# Side-chain choices in a minibinder against DinB

The starting design is a 92-residue minibinder modelled against the damage-inducible protein DinB from Alphaproteobacteria. It lays its first strand alongside a target loop, while its second strand and first helix rest on a neighbouring target helix.

Target sequence, which may be one domain of the protein: MYELIQHLIAFKYACKINHWSTDEYSKHLLYDRLTADLDTWVDSIAETYFMAGDNKKVFKENILNPKFVNRDLIKACETIISHLEELQNDNETNEGLNSLLSGIEEGFLNKLALAKLV

Starting binder sequence: MKKEEVVKSENFDLDFAFVVIGAEYEDDPISSYLVLKLKDGFFVFDDDGNLVWVKDGRAYSLKELIELAKEEGEYDLAKGLEFVLKAYEEQQ

Structure prediction before any mutation:
Amino acid sequence: MYELIQHLIAFKYACKINHWSTDEYSKHLLYDRLTADLDTWVDSIAETYFMAGDNKKVFKENILNPKFVNRDLIKACETIISHLEELQNDNETNEGLNSLLSGIEEGFLNKLALAKLV
Amino acid sequence: MKKEEVVKSENFDLDFAFVVIGAEYEDDPISSYLVLKLKDGFFVFDDDGNLVWVKDGRAYSLKELIELAKEEGEYDLAKGLEFVLKAYEEQQ
């Protein structure tokens, strides 16, 4: 779960780097649009699943591990979608978590479609 | 040096771009920094995309950034930069 937060933040920065570096106005706008909801999803995961018990300690011990930023947004989306599917198939994942993960996956399927336009 | 100049620089080394996440207190919002490697050193961006500690228009070493973070009381960032330093040294 902390790894998913890291992936979402890394994806945000991949979008921001591309947003800052492009000379094409249409791509400039699209990269900014791709950042939508990422901060909300990070906060929802943190509040829902890392505010209690041993999950809090696991989060605090691991969240500072560095994450490589992948600027290939199609590959990044595909990696994140695969990770979301793995988490949803985990028997230790509760119904509230699966509902949240399913919503994030739907959002990333949309982001993947948009990333293919750039 | 502006953020656009950093990310468009021919010296930009994509293989060492890291995200450092700060969480100091139990109920803290998650904070992050973008750490970008150039050929001659590193730049740090805050969550708003502003360059941090770029007084002389130069990239800093990771050791310099760690000390700057400690001086500013940014202890989670300093810890994250130590992980980046270790990762960089292992890749060399």

Binder A17 and V19 form backbone hydrogen bonds with target V69 and K67, respectively, and binder S32, L34 and D47 gather around target Y13. The binder's first helix covers target W20, and its third meets target L64 and P66.

All structures and outcomes here come from a structure prediction model rather than measurement, so real binding may differ. Each candidate is compared with the working design, meaning the best one so far, and substitutions always refer to the binder.

## 1. A17E+D47S

What happens when A17E and D47S are made together in the loops?

The candidate ranks far lower, with no reliable pose, and is set aside. Binder A17 had fitted against target V69, and binder D47 had hydrogen-bonded to target Y13. Glutamate may crowd the first site, or serine may fall short at the second, but their effects cannot be separated.

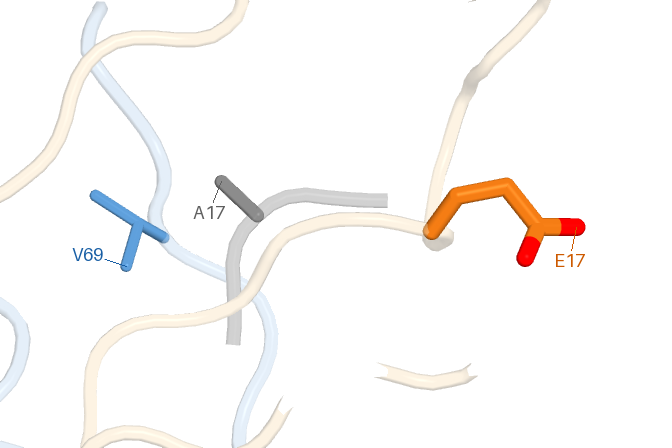
A17E beside target V69, with the old side chain in gray, the new one in orange and target residues in blue. Each close-up shows one of several predicted models, with close polar atoms joined by dashes; the text counts only contacts that most of the models share.

## 2. D27W

How does a loop tryptophan, D27W, fare?

It is computed to be strongly unfavorable, and the binder can no longer be placed with confidence. Binder D27 had no consistent contact with the target, so lost contacts do not explain the result. The aspartate may help shape its own loop.

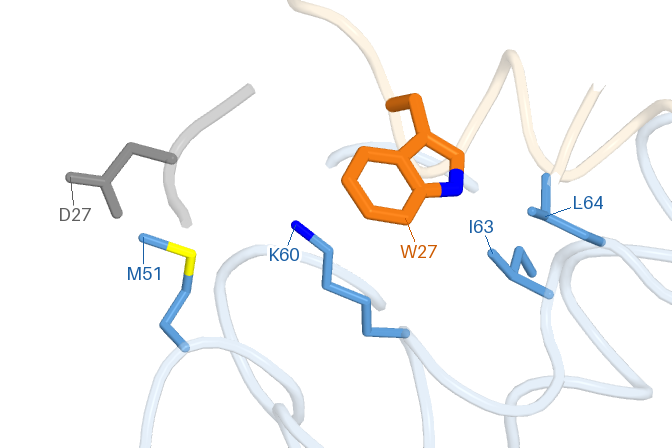
D27W with target M51, K60, I63 and L64.

## 3. V19A

What does V19A do in the first strand?

The modelled interface deteriorates sharply, leaving no dependable pose. Binder V19 had nestled against target I9, A10 and Y13 while its backbone bonded to target K67. Alanine can make the same backbone bond, which suggests that valine's branched, nonpolar side chain is what is missed.

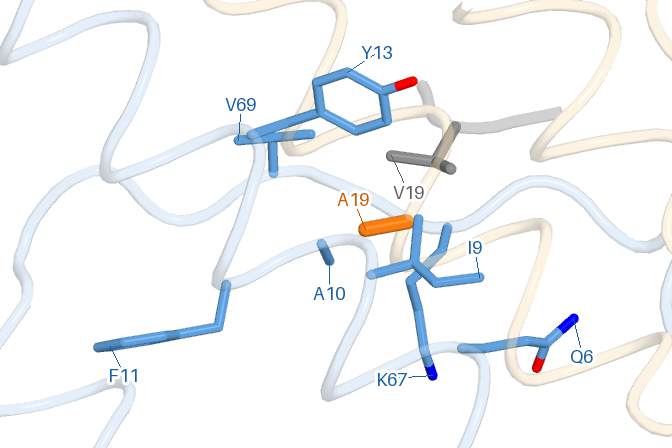
V19A among target I9, A10, Y13 and K67.

## 4. F18V

What follows from F18V, next door on the same strand?

This candidate ranks far lower, and its placement is uncertain. The ring of binder F18 had rested on target P66 and K67. Valine is also hydrophobic and suits a strand, but probably lacks the reach and broad surface to cover this loop.

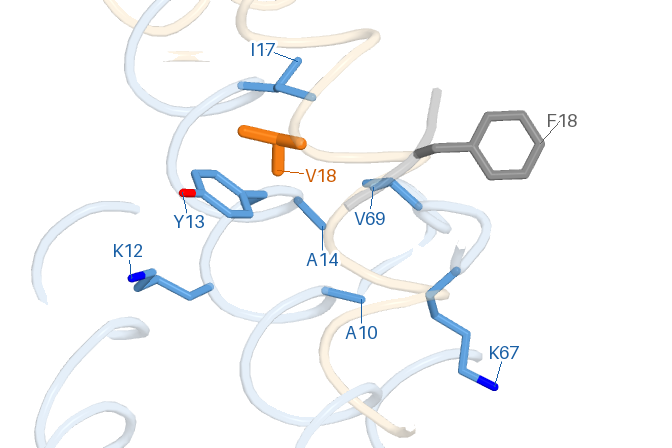
F18V with target Y13, I17, K67 and V69.

## 5. Y25I

How does the design respond to Y25I in a loop?

The substitution is computed to be highly unfavorable, and no trustworthy pose emerges. Binder Y25 only grazed target K60, too little to account for so large an effect. Isoleucine branches close to the backbone and might restrict the shapes this loop can adopt.

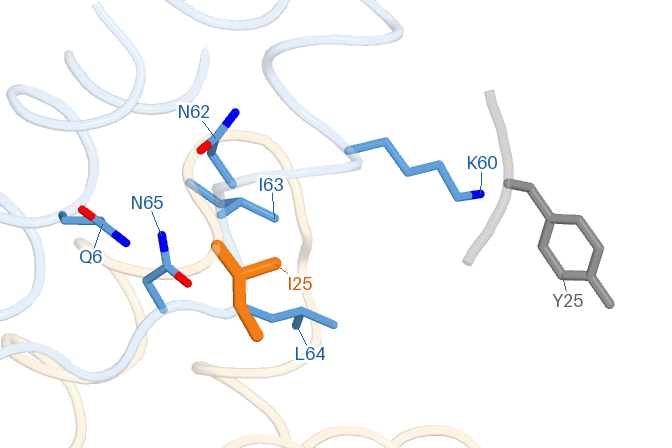
Y25I near target K60, N62, I63 and L64.

## 6. L14D

What comes of adding a negative charge with L14D?

The modelled interface deteriorates greatly, and the binder has no well-defined position. Binder L14 had leaned on target R71. Aspartate could in principle pair with that arginine, but a salt bridge needs suitable geometry as well as opposite charges, and this short side chain may not provide it.

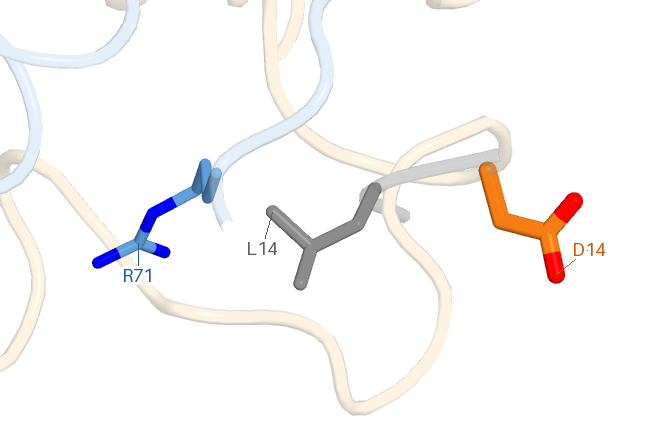
L14D beside target R71.

## 7. A17S+F83L

Where does A17S+F83L rank?

It ranks far lower, without a credible pose. Binder A17 had contacted target V69, while binder F83 in the third helix covered target L64 and P66. Serine brings a hydroxyl to a nonpolar contact and leucine removes an aromatic face, so either or both could be responsible.

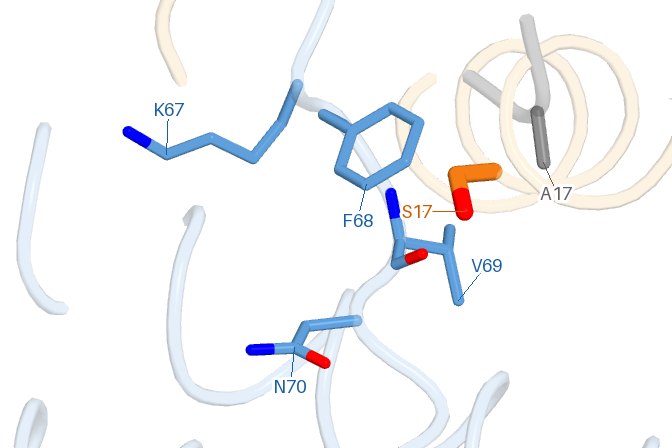
A17S alongside target K67, F68, V69 and N70.

## 8. A17W

What is the effect of A17W on its own?

It is computed to be very unfavorable, and the pose becomes unreliable. The backbone of binder A17 had been close enough to hydrogen-bond with that of target V69. A bulky indole plausibly prevents such a close approach.

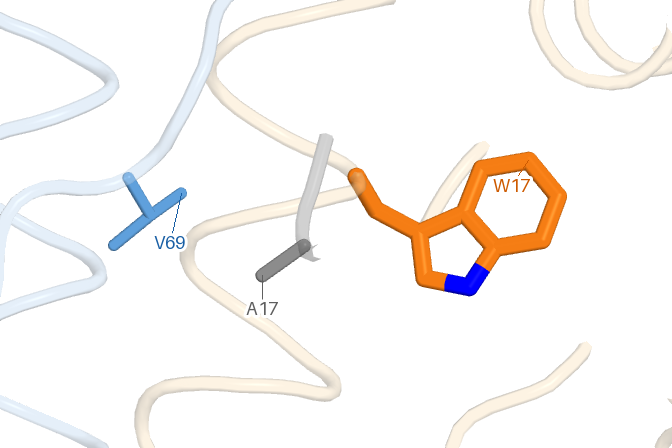
A17W next to target V69.

## 9. I30K

How does I30K, a lysine in the loop before the second strand, compare?

The modelled interface deteriorates severely, with no convincing placement, so the starting sequence remains the working design. Binder I30 had occupied a hydrophobic patch formed by target I5, V42, A46 and F59. Burying lysine there would probably strip water from its charge without supplying a partner.

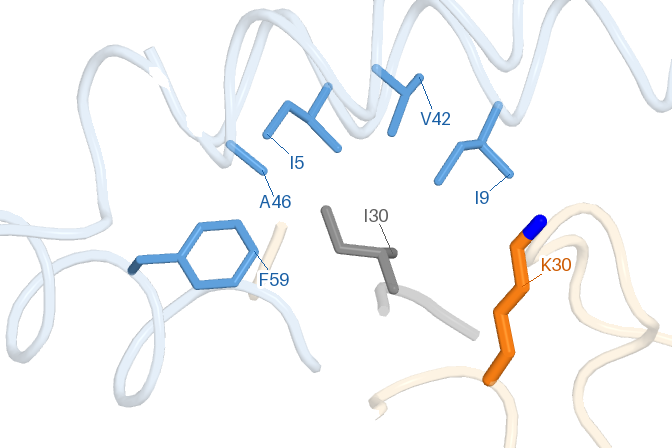
I30K among target I5, V42, A46 and F59.

## 10. L14P

What does a loop proline, L14P, change?

The candidate ranks higher and becomes the working design. Where leucine lay against target R71, binder P14 hydrogen-bonds to it through the backbone, although binder F83 loses touch with target L64. Proline restricts backbone motion and may hold the loop in a useful shape, which aspartate at this position would not enforce.

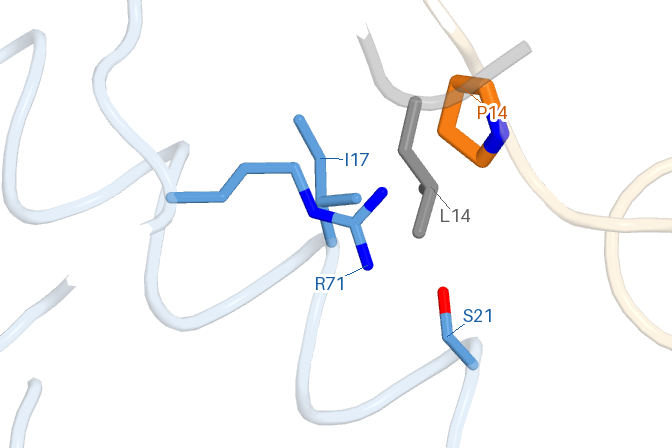
L14P with target I17, S21 and R71.

## 11. D47G

What happens when D47G removes a loop side chain?

The ranking is essentially unchanged, and the working design keeps its aspartate. Binder D47 had hydrogen-bonded to target Y13, which glycine merely brushes. That bond seems dispensable in this setting, or else glycine's flexibility offsets its loss.

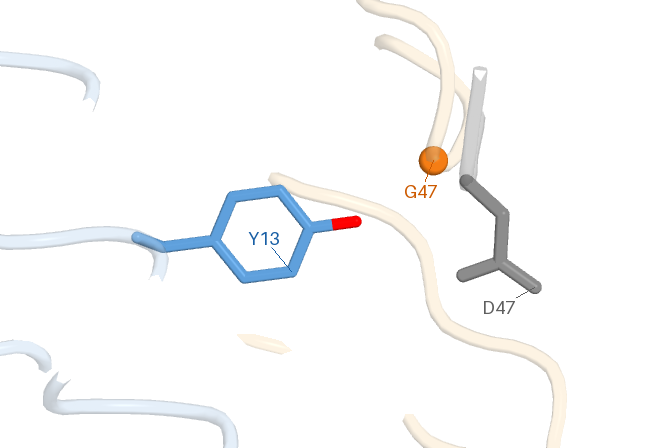
D47G beside target Y13.

## 12. V19Q+D28Y

How do V19Q and D28Y perform as a pair?

Together they are computed to be strongly unfavorable, leaving the pose unresolved. Binder V19 had touched target A10, Y13 and V69 and bonded to the backbone of target K67, whereas binder D28 had no lasting contact. Polar glutamine may suit the valine's largely nonpolar site poorly, though the tyrosine could also contribute.

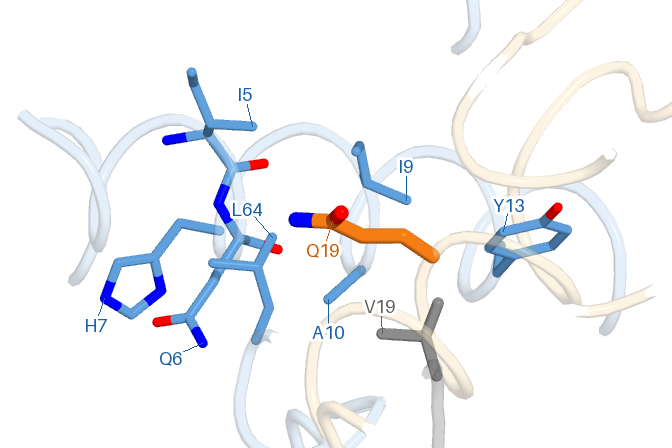
V19Q among target Q6, I9, A10 and Y13.

## 13. K3A

What does K3A do in the first helix?

The modelled interface improves greatly, and K3A joins L14P in the working design. Binder K3 had no stable target contact in the L14P background, whereas alanine sits against target W20. Its small, helix-friendly side chain may let the helix settle against the indole.

Farther away, binder D47 trades its hydrogen bond to target Y13 for a backbone hydrogen bond to target K16, and approaches the like charge of target D39. The benefit may therefore involve a broader adjustment of the pose.

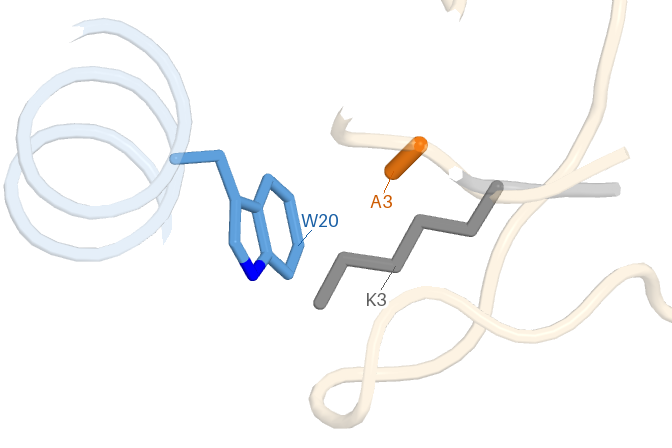
K3A next to target W20.

## 14. E24V

How does exchanging an acid for a nonpolar residue, E24V, turn out?

The candidate ranks lower and is not kept. Binder E24 only skimmed target K60, while valine lies against target F59. Binder V19 also gains contact with target I9, but binder I21 loses target Q6. The added hydrophobic contact may come at a cost to the loop's shape or hydration.

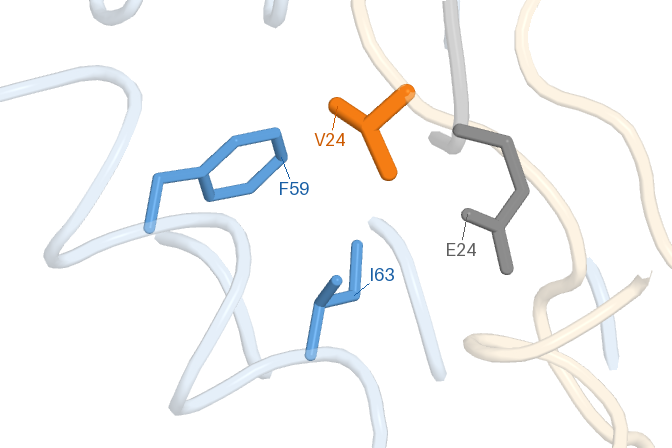
E24V with target F59 and I63.

## 15. A17Y

What results from placing a tyrosine with A17Y?

The modelled interface deteriorates, so alanine stays. Binder Y17 holds no steady contact with the target, giving up both the packing and the backbone hydrogen bond to target V69. As with tryptophan, a large ring probably interferes with the close pairing of the chains.

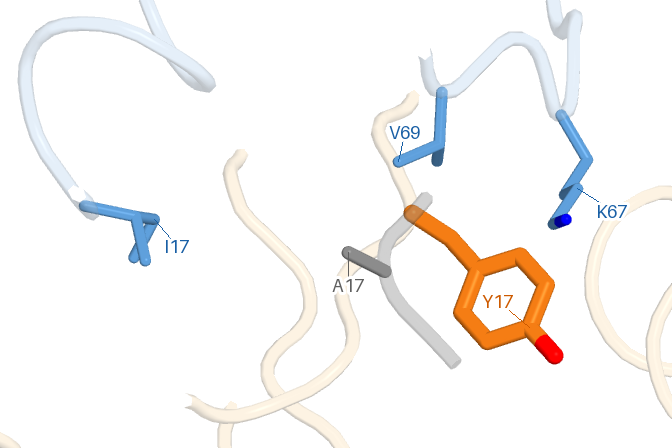
A17Y with target I17, K67 and V69.

## 16. S32I+L34I

How does the second strand take S32I+L34I?

The pair is computed to be unfavorable and is dropped. Binder S32 had lain against target Y13, hydrogen-bonding through backbone and side chain, but I32 meets target I9 instead. Binder I34 keeps leucine's contact with target Y13 and loses target I17.

Elsewhere, gains such as binder F12 reaching target I17 accompany losses that include the salt bridge from binder K8 to target D23. Losing serine's hydrogen bonds is a plausible cause, but neither substitution is tested alone.

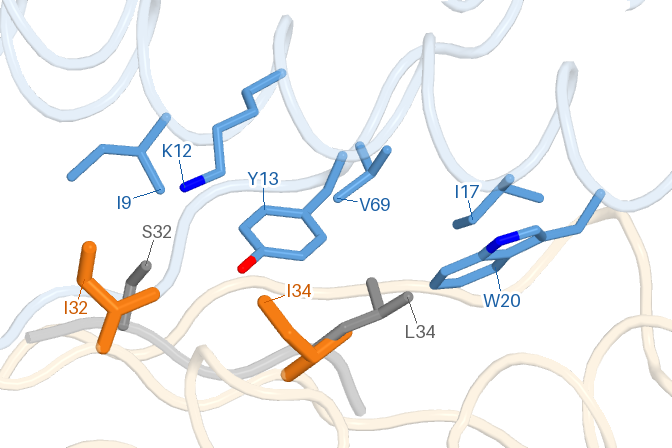
S32I+L34I with target I9, Y13, I17 and W20.

## 17. V19I+D47G

What happens when V19I is combined with D47G?

The combination ranks lower, leaving the working design as it is. Binder I19 keeps valine's contacts and adds packing against target Q6, I9 and K67. Binder G47 makes a backbone hydrogen bond to target Y13, but lacks aspartate's salt bridge to target K12 and backbone bond to target K16. Binder K8 also parts from target D23.

D47G was neutral earlier, but the aspartate now has different partners and may matter more. Crowding by isoleucine is also possible.

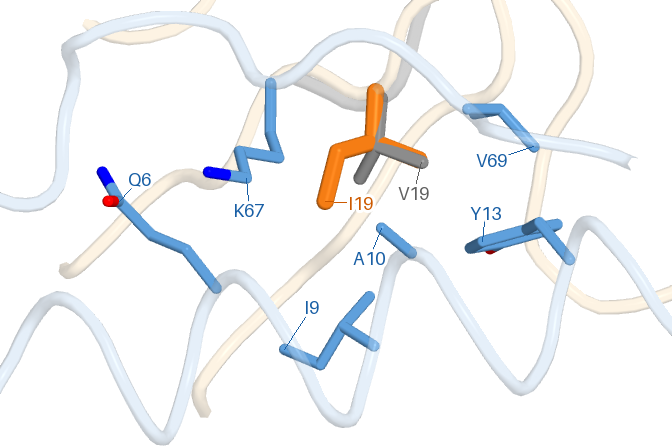
V19I among target Q6, I9, A10, Y13 and K67.

## 18. D76R

What does the charge reversal D76R do in the third helix?

It is computed to be unfavorable and is not carried forward. Either residue rests on target L64, so the local contact offers little explanation. Binder V19 gains contact with target V69 while binder K8 loses its salt bridge to target D23, suggesting a shift in how the binder sits.

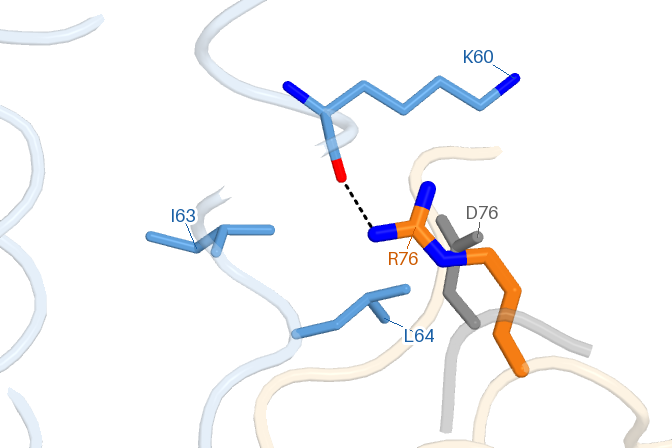
D76R near target K60, I63 and L64.

## 19. I21Y+E26A

How does I21Y+E26A affect the first strand and the loop after it?

The modelled interface improves, and both substitutions enter the working design. Binder Y21 retains isoleucine's contacts with target Q6, I9 and I63, extends to target P66 and K67, and hydrogen-bonds to the backbone of target Q6. Binder A26 settles against target K56, which glutamate scarcely reached, and binder F18 gains contact with target K67.

Tyrosine's ring and hydroxyl seem well suited to spanning the target's helix and loop, but the credit belongs to the pair.

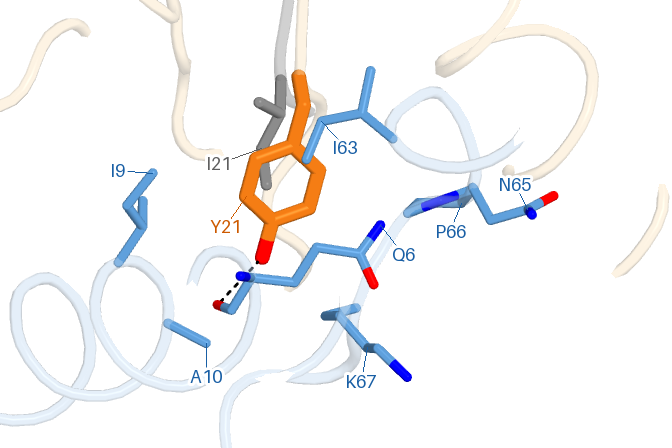
I21Y among target Q6, I9, I63, P66 and K67.

## What does this target want from a binder?

The best design overall carries K3A+L14P+I21Y+E26A. It ranks far higher than the start, and its interface is predicted with confidence.

Final binder sequence: MKAEEVVKSENFDPDFAFVVYGAEYADDPISSYLVLKLKDGFFVFDDDGNLVWVKDGRAYSLKELIELAKEEGEYDLAKGLEFVLKAYEEQQ

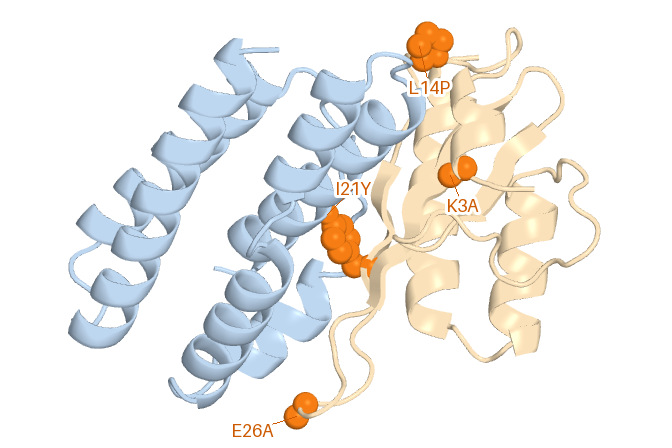
The whole final complex, with the target in pale blue, the binder in pale orange and side chains that differ from the start as orange spheres.

The predictions favor a first strand that pairs closely with the backbone of target K67 and V69. On the binder, this means a small A17 leading into the strand, an aromatic F18 over the target loop, and a compact, nonpolar V19 against target A10 and Y13. Binder Y21, favored together with A26, reaches from target Q6 across to target P66.

Around that strand, they favor hydrophobic binder I30 against target I5 and F59, and small, polar S32 with nonpolar L34 on the binder around target Y13. Binder A3 suits target W20, and proline is preferred at binder position 14, although its bond to target R71 is absent from the final model. Binder F83 and V84 cover target P66, while binder K8 and D47 form salt bridges with target D23 and K12, respectively.

The predictions argue against large rings at binder position 17, smaller side chains at 18 or 19, aspartate at 14, lysine at 30 and arginine at 76. They also call for care in the binder loop from 24 to 27, where E24V, Y25I and D27W all rank lower even though the original residues had little contact with the target.